Biochemist: The target is the REDY-like protein HapK from Bacillaceae: MIYKAYFLFNLASGKTVEEYEKWSIEVNHPAAGRVESIQEFHDYKTVATLDGSMPAYQIIEEILISDVEKYKKDITAPEMAGFSEEWGSWVSDWICILTERVA

The starting minibinder is: SKAEEMLELLERVLDLIENHGKSANAYQVKRFLQGDLEREPLSDEEREAIKKKFKKVDEAVEKAKQ

Predicted complex (target, then binder):
């Protein structure tokens, strides 16, 4: 099953979007590129809502997952534990929305 | 079988939470498996086994918060 997952999250206290951008470019994005079941990985910083209210989340991250069952195994492999803990240290809260492309 | 795969993944999740504290990937897969439990056509016996493993994972999550 192919899904595009959207992670929406805020950064932990004391972390800035600029710091996260640097870490994502240097560490997180390359690490994601080594995961076989991840076909695309993009981080987006939120800029504004159209009505002028503050965005609820600072970052939107999209992951194109080629095989969701393989993905579950890939990301829980022992060699991923350190990367996972590091990302966890950046984030205060998160949700994930799974999508299938319709168009 | 799907139930065996779910139990294996839950065991990985449990190990990660107990040994690595707050692995975000472990919590991500926990949420996937919660959804699978709702959607998959599992026998009553399979559901009970999976729910028991989830209870252990939930206990580990609470302990990790402390």
């Amino acid at each position: 099953m192919i899904y595009k997952a959207y992670f929406l999250f805020n950064l932990a206290s004391g972390k800035t979007v600029e710091e996260y951008e640097k870490w994502s470019i240097e560490v997180n994005h390359p690490a994601a590129g080594r995961v076989e079941s991840i076909q695309e990985f993009h981080d987006y910083k939120t800029v504004a809502t159209l009505d002028g209210s503050m965005p609820a989340y600072q970052i939107i991250e999209e992951i194109l997952i080629s095989d969701v069952e393989k993905y579950k195994k890939d990301i829980t492999a022992p060699e991923m534990a350190g990367f996972s803990e590091e990302w966890g240290s950046w984030v205060s809260d998160w949700i994930c929305i799974l999508t299938e492309r319709v168009a | 079988s799907k139930a065996e795969e779910m139990l294996e993944l839950l065991e990985r999740v449990l190990d990660l939470i107990e040994n690595h504290g707050k692995s975000a990937n472990a919590y991500q897969v926990k949420r996937f498996l919660q959804g699978d439990l709702e959607r998959e056509p599992l026998s009553d016996e399979e559901r009970e086994a999976i729910k028991k493993k989830f209870k252990k994972v939930d206990e580990a999550v609470e302990k990790a918060k402390q």

Structural biologist: All structures and binding effects here are model predictions, and experiments might show otherwise.

Biochemist: With binder replacements L9I, H20N and A24L, is the mutant predicted to bind less or more avidly?

Structural biologist: Much less avidly, with no reliable pose. Originally, Leu9 rests against the target's Lys72 and Lys73, His20 hydrogen-bonds to its Glu85, and Ala24 meets its Trp87. Leucine may crowd that last spot, but the replacements are not separated.

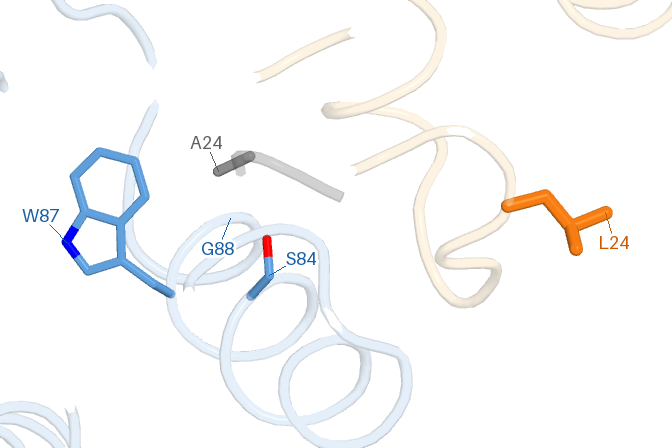
A24L near target Ser84, Trp87 and Gly88, with the old side chain gray, the new one orange and target residues blue. These views use one predicted model apiece and draw its polar contacts as dashes; the text goes by what most predictions agree on, which may be fewer bonds.

Biochemist: Is predicted binding better after S23T, V29Q and D36Q, or not?

Structural biologist: No, far worse, and the placement is uncertain. Glutamine puts a polar group where Val29 packs against the target's Lys72, Ile75 and Thr76, and Asp36 gives up the charge that pairs with that lysine. Either could matter, as could altering Ser23, which bonds to target Ser84.

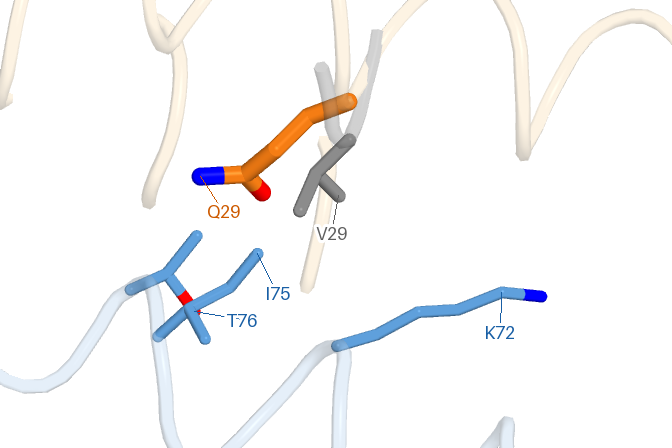
V29Q beside target Lys72, Ile75 and Thr76.

Biochemist: Do L9E and H20R improve binding, or are they a liability?

Structural biologist: A large predicted liability, leaving no convincing complex. Glutamate near the target's lysines and arginine near its Glu85 look complementary, but charge may be a poor substitute for the packing of Leu9 and His20.

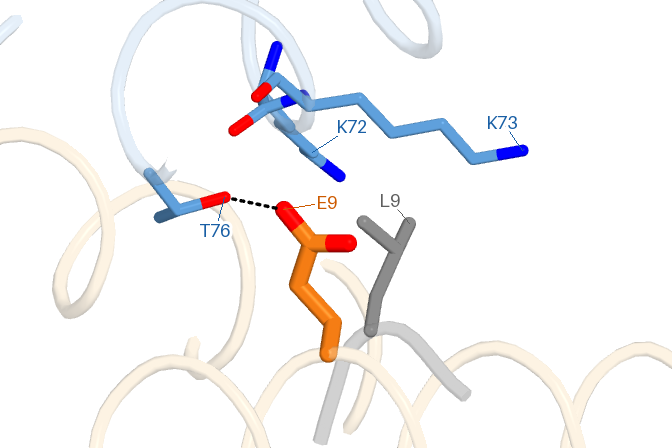
L9E with target Lys72, Lys73 and Thr76.

Biochemist: What is your verdict on L9Y with S23N: help, hindrance or neither?

Structural biologist: A predicted help, and this becomes the working design. Tyr9 keeps leucine's packing and adds hydrogen bonding to the target's Glu69, including its backbone. Asn23 preserves the bond to target Ser84, while binder Lys22 replaces His20 against target Glu85. The credit belongs to the pair.

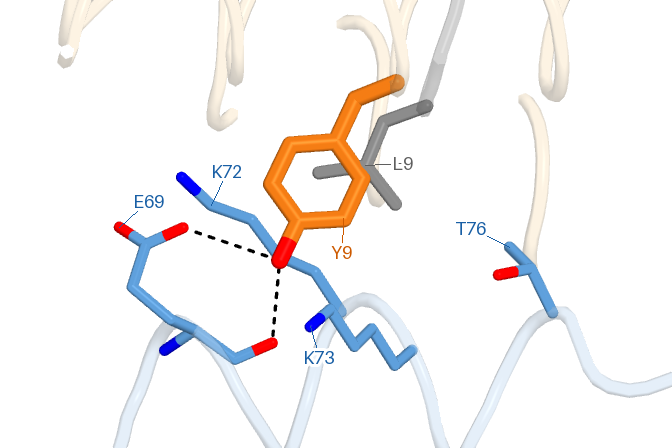
L9Y with target Glu69, Lys72 and Lys73.

Biochemist: Does Y9M bind less or more avidly than the working design?

Structural biologist: More avidly, the model says, so Met9 is kept. It packs on the target's Lys72 and gives up tyrosine's hydrogen bonds. A flexible, nonpolar chain may suit the lysine's hydrocarbon stem, though the contacts alone don't explain the gain.

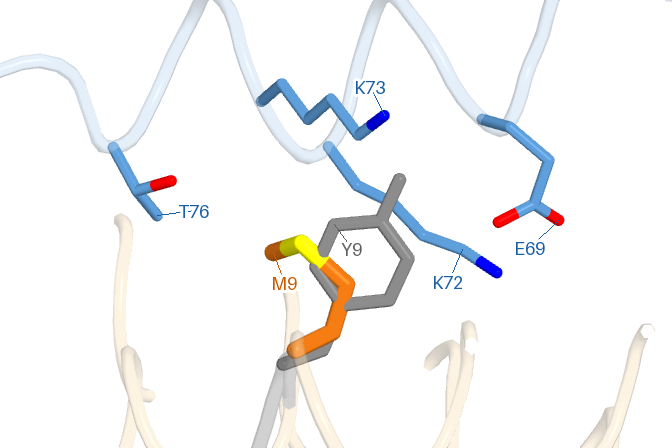
Y9M with target Glu69, Lys72 and Lys73.

Biochemist: Is binding better after K22L and R31V?

Structural biologist: No, it is predicted to be much worse. Leu22 lacks lysine's contact with target Glu85. Arg31 lies against the target's Trp94 and bonds to its backbone, whereas the shorter valine meets its Leu98 instead. The backbones of binder Ala24 and Asn25 also let go of target Ser84.

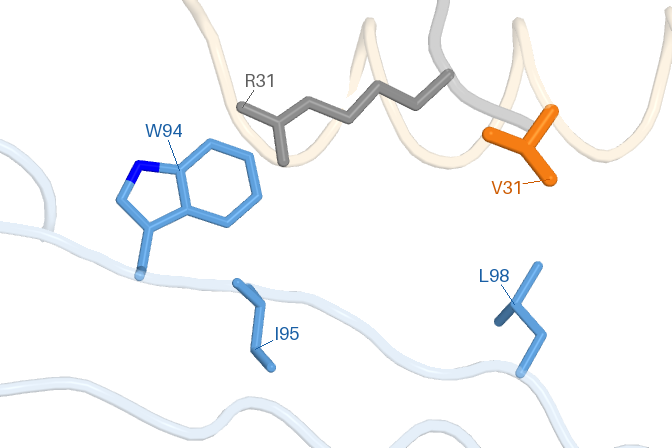
R31V near target Trp94 and Leu98.

Biochemist: Are K22A, R31S and F32Y an improvement or a liability?

Structural biologist: A serious liability in the prediction. Ala22 and Ser31 lose hold of the target's Glu85 and Trp94, probably for lack of reach. Tyr32 retains phenylalanine's packing on target Tyr71, Lys72 and Leu98, but not Val68.

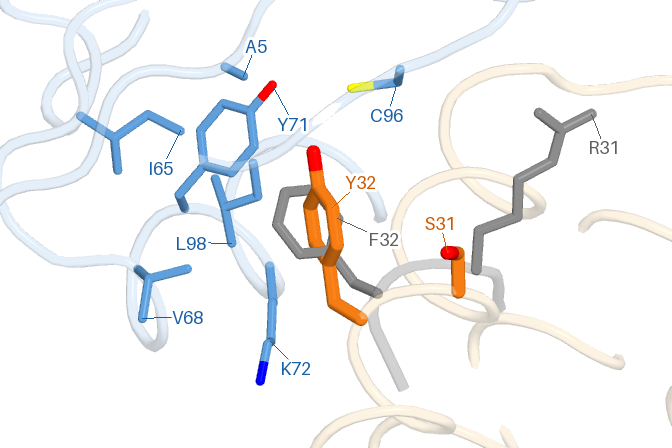
F32Y and R31S with target Val68, Tyr71, Lys72 and Leu98.

Biochemist: And your verdict on N25L?

Structural biologist: A major predicted hindrance, with no dependable binding arrangement. Asn25 packs against the target's Ile75 and Ser84 and hydrogen-bonds to the Ile75 backbone. Leucine is similar in size but has no amide, which suggests that the polar group is an anchor.

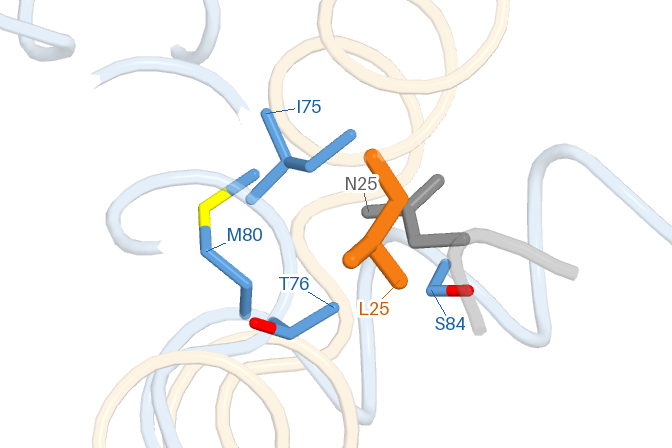
N25L near target Ile75 and Ser84.

Biochemist: Does the E5D, R12W, N23L mutant bind less or more avidly?

Structural biologist: Far less avidly by prediction, and it has no clear position. Arg12's hydrogen bonds to the target's Lys73 backbone and Thr76 are at stake, and leucine cannot copy Asn23's bond to its Ser84. Asp5 keeps a negative charge where Glu5 neighbors target Glu69. No single cause is isolated.

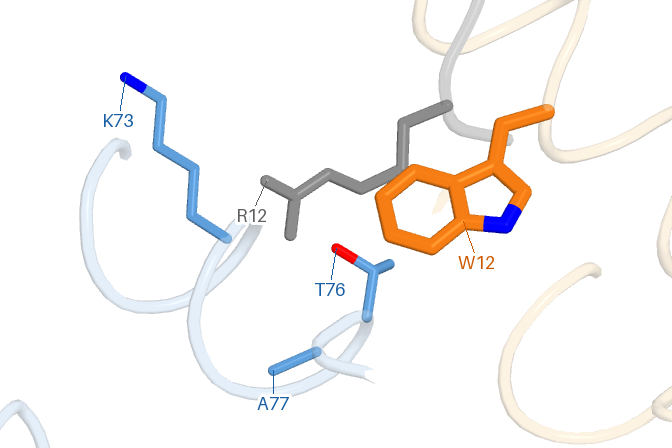
R12W with target Lys73, Thr76 and Ala77.

Biochemist: Is binding better after L16Q, or not?

Structural biologist: No, it is expected to be worse. Gln16 still packs on the target's Thr76, as leucine does, and even adds a hydrogen bond to its backbone. That bond may not repay the cost of taking an amide out of water.

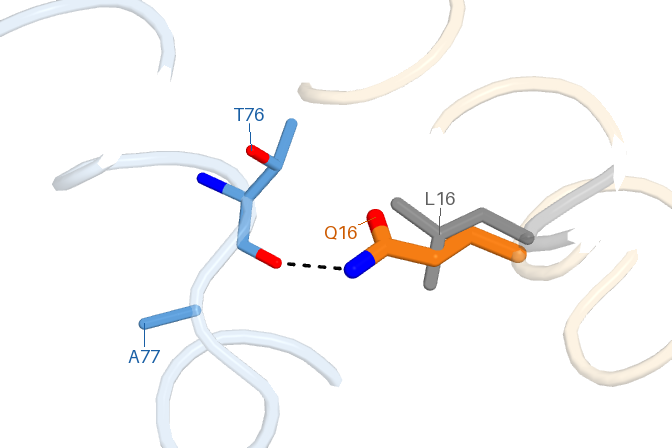
L16Q with target Thr76 and Ala77.

Biochemist: Do Q28H and F32Y improve binding, or hurt it?

Structural biologist: They hurt predicted binding badly, and docking becomes unreliable. Gln28 sits among the target's Phe7, Tyr71 and Trp94, bonding to the tyrosine, with binder Phe32 alongside. A rigid histidine or an added hydroxyl may fit this largely nonpolar patch poorly.

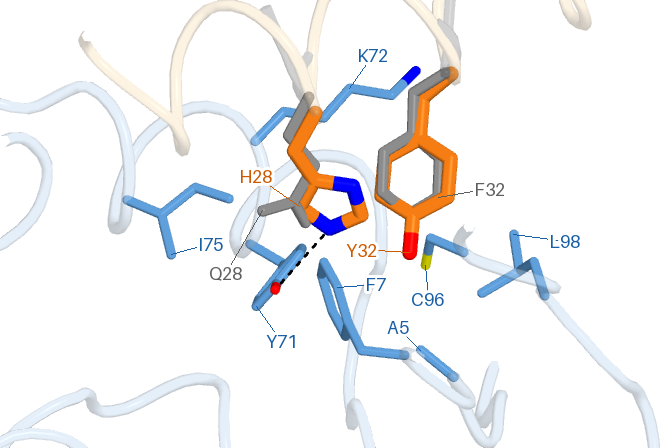
F32Y and Q28H with target Phe7, Tyr71, Lys72 and Leu98.

Biochemist: Is L33E a help, a hindrance or neither?

Structural biologist: A large hindrance in the model, which finds no trustworthy pose. Leu33 only grazes the target's Lys72, so lost contacts explain little. Perhaps leucine supports the binder's own helical packing, which a charge would disturb.

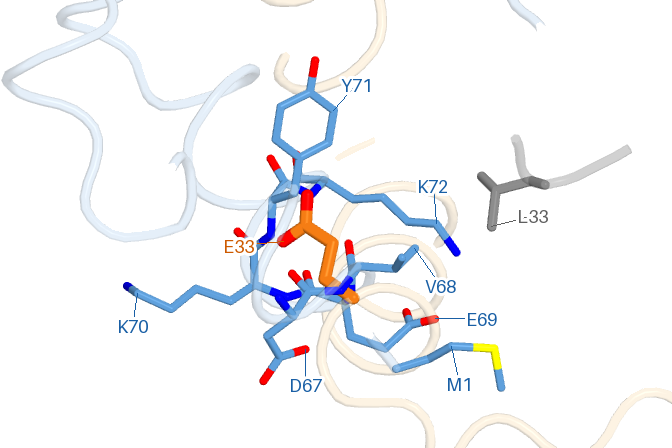
L33E near target Val68, Glu69 and Lys72.

Biochemist: With Q28I, R31Q and E38Q, is binding less or more avid?

Structural biologist: More avid, as computed, and all three enter the working design. Ile28 loses the hydrogen bond to target Tyr71 but packs against the target's Phe7, Trp87 and Trp94, plausibly a good home for a hydrocarbon side chain. Gln31 keeps arginine's packing on that Trp94 without the backbone bond. Position 38 stays off the interface, and individual contributions are unknown.

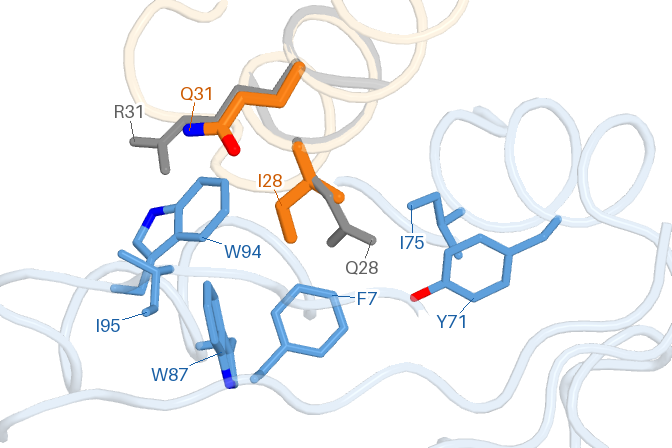
Q28I and R31Q with target Phe7, Tyr71, Trp87 and Trp94.

Biochemist: Is binding better after R12Y, G21P and I50V?

Structural biologist: Better, yes, in the prediction, and these are carried forward. Tyr12 trades arginine's hydrogen bonds for packing on the target's Thr76 and a bond to its backbone. Binder Asn25 gains a further bond to target Ser84. Pro21 and Val50 make no lasting target contact, though proline might help by stiffening the loop.

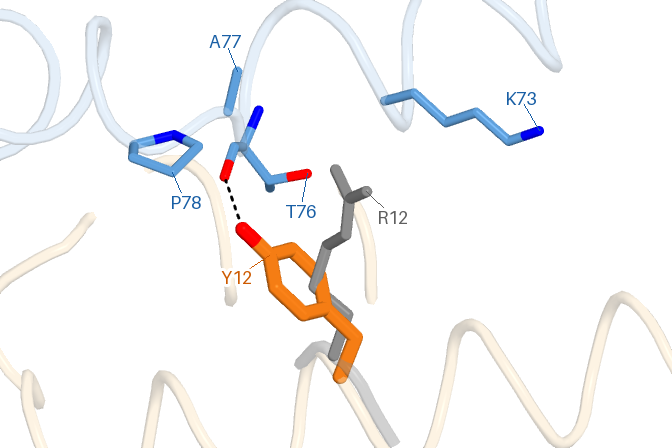
R12Y with target Lys73, Thr76 and Ala77.

Biochemist: Does A26E improve binding, or is it a liability?

Structural biologist: It is a severe predicted liability, with no well-defined complex. Ala26 just brushes the target's Thr76, and there may be no room for a longer, charged side chain.

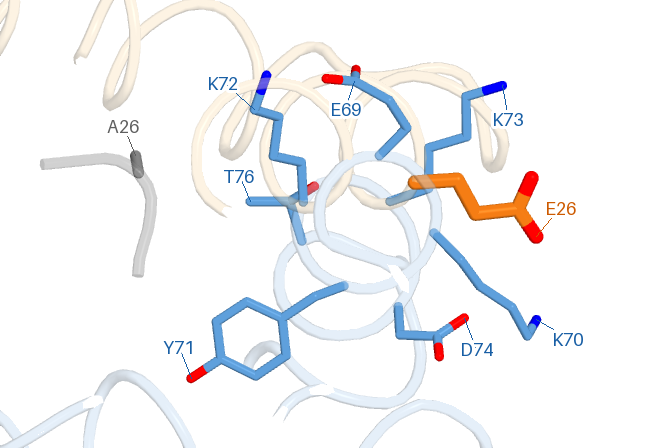
A26E near target Lys72, Lys73 and Thr76.

Biochemist: How do you judge D36E: help, hindrance or neither?

Structural biologist: Neither, really; predicted binding is about the same, so Asp36 stays. Both acids form a salt bridge with the target's Lys72 while lying near its like-charged Glu69, so the extra length seems to matter little.

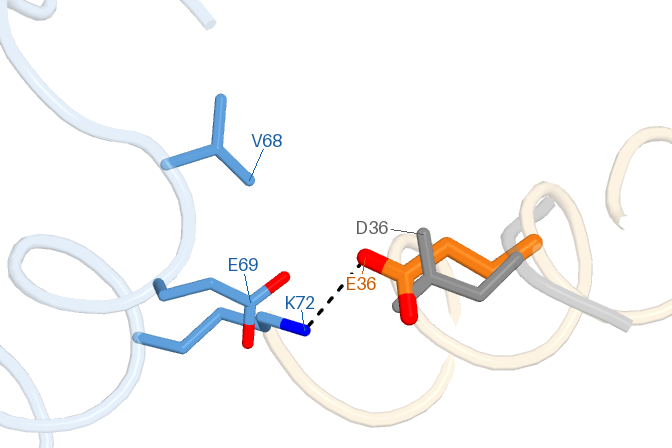
D36E with target Glu69 and Lys72.

Biochemist: Does the K22Y, N25F, Q31I mutant bind less or more avidly?

Structural biologist: Much less avidly in the model, and the binder shifts. Phe25 reaches the target's Ile38, Ile63 and Phe83 and bonds through its backbone to target Tyr71, but asparagine's bonds to target Ile75 and Ser84 disappear. Tyr22 moves from the target's Glu85 to Gly88, and Ile31 from its Trp94 to Leu98. The new packing apparently cannot make up for the lost anchoring.

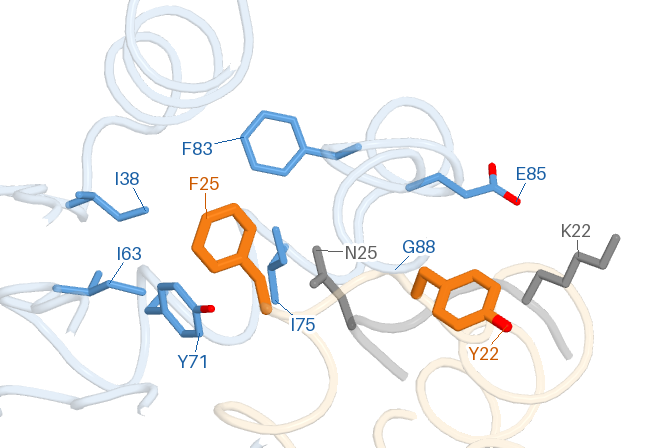
N25F and K22Y with target Ile38, Ile63, Ile75, Phe83 and Gly88.

Biochemist: Is binding better after L16K, F32W and L33I, or not?

Structural biologist: No, the prediction is far worse. Lys16 loses leucine's contact with target Thr76, and Ile33 no longer skims target Lys72. Trp32 extends phenylalanine's contacts to the target's Tyr3 and Ile65, yet binder Ile28 and Val29 lose some packing. The larger ring may prop the helix away, though it is not tested alone.

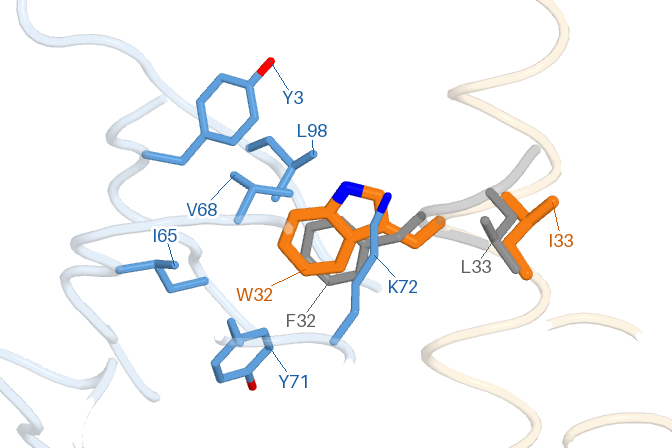
F32W and L33I with target Tyr3, Ile65, Val68 and Lys72.

Biochemist: Which design is best overall?

Structural biologist: The one carrying L9M, R12Y, G21P, S23N, Q28I, R31Q, E38Q and I50V, with a confidently modelled interface and far better predicted binding than the start: SKAEEMLEMLEYVLDLIENHPKNANAYIVKQFLQGDLQREPLSDEEREAVKKKFKKVDEAVEKAKQ

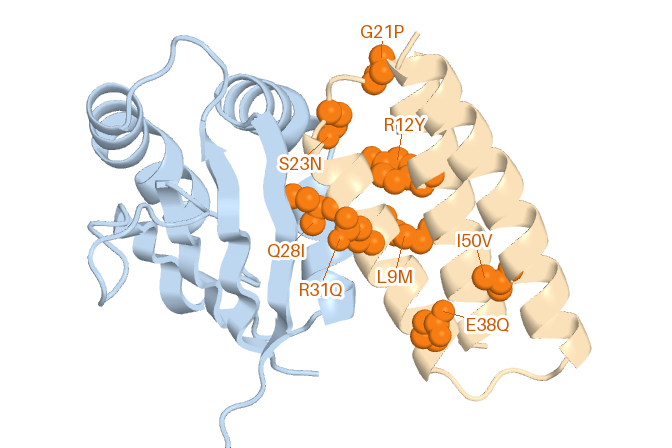
The final complex, with the target pale blue, the binder pale orange and side chains that differ from the start as orange spheres.

Biochemist: What does this target want from a binder?

Structural biologist: The predictions favor nonpolar packing around a polar anchor. On the binder's second helix, Asn25 supplies that anchor at the target's Ile75 and Ser84, supported by binder Asn23 and the Ala24 backbone. Ile28, Val29 and Phe32 cover the target's aromatic and aliphatic patch, Gln31 reaches its Trp94, and an acid at 36 pairs with its Lys72. From the first helix, Met9 lies along the target's Lys72 and Lys73, while Tyr12 and Leu16 pack on its Thr76.

The clearest things to avoid are leucine at binder position 25, glutamine at 16, and glutamate at 26 or 33. Larger rings at 32, replacing Lys22 and losing contact with target Trp94 also fare poorly, though only in combined mutants. Extra hydrogen bonds or broader contacts alone do not ensure better predicted binding.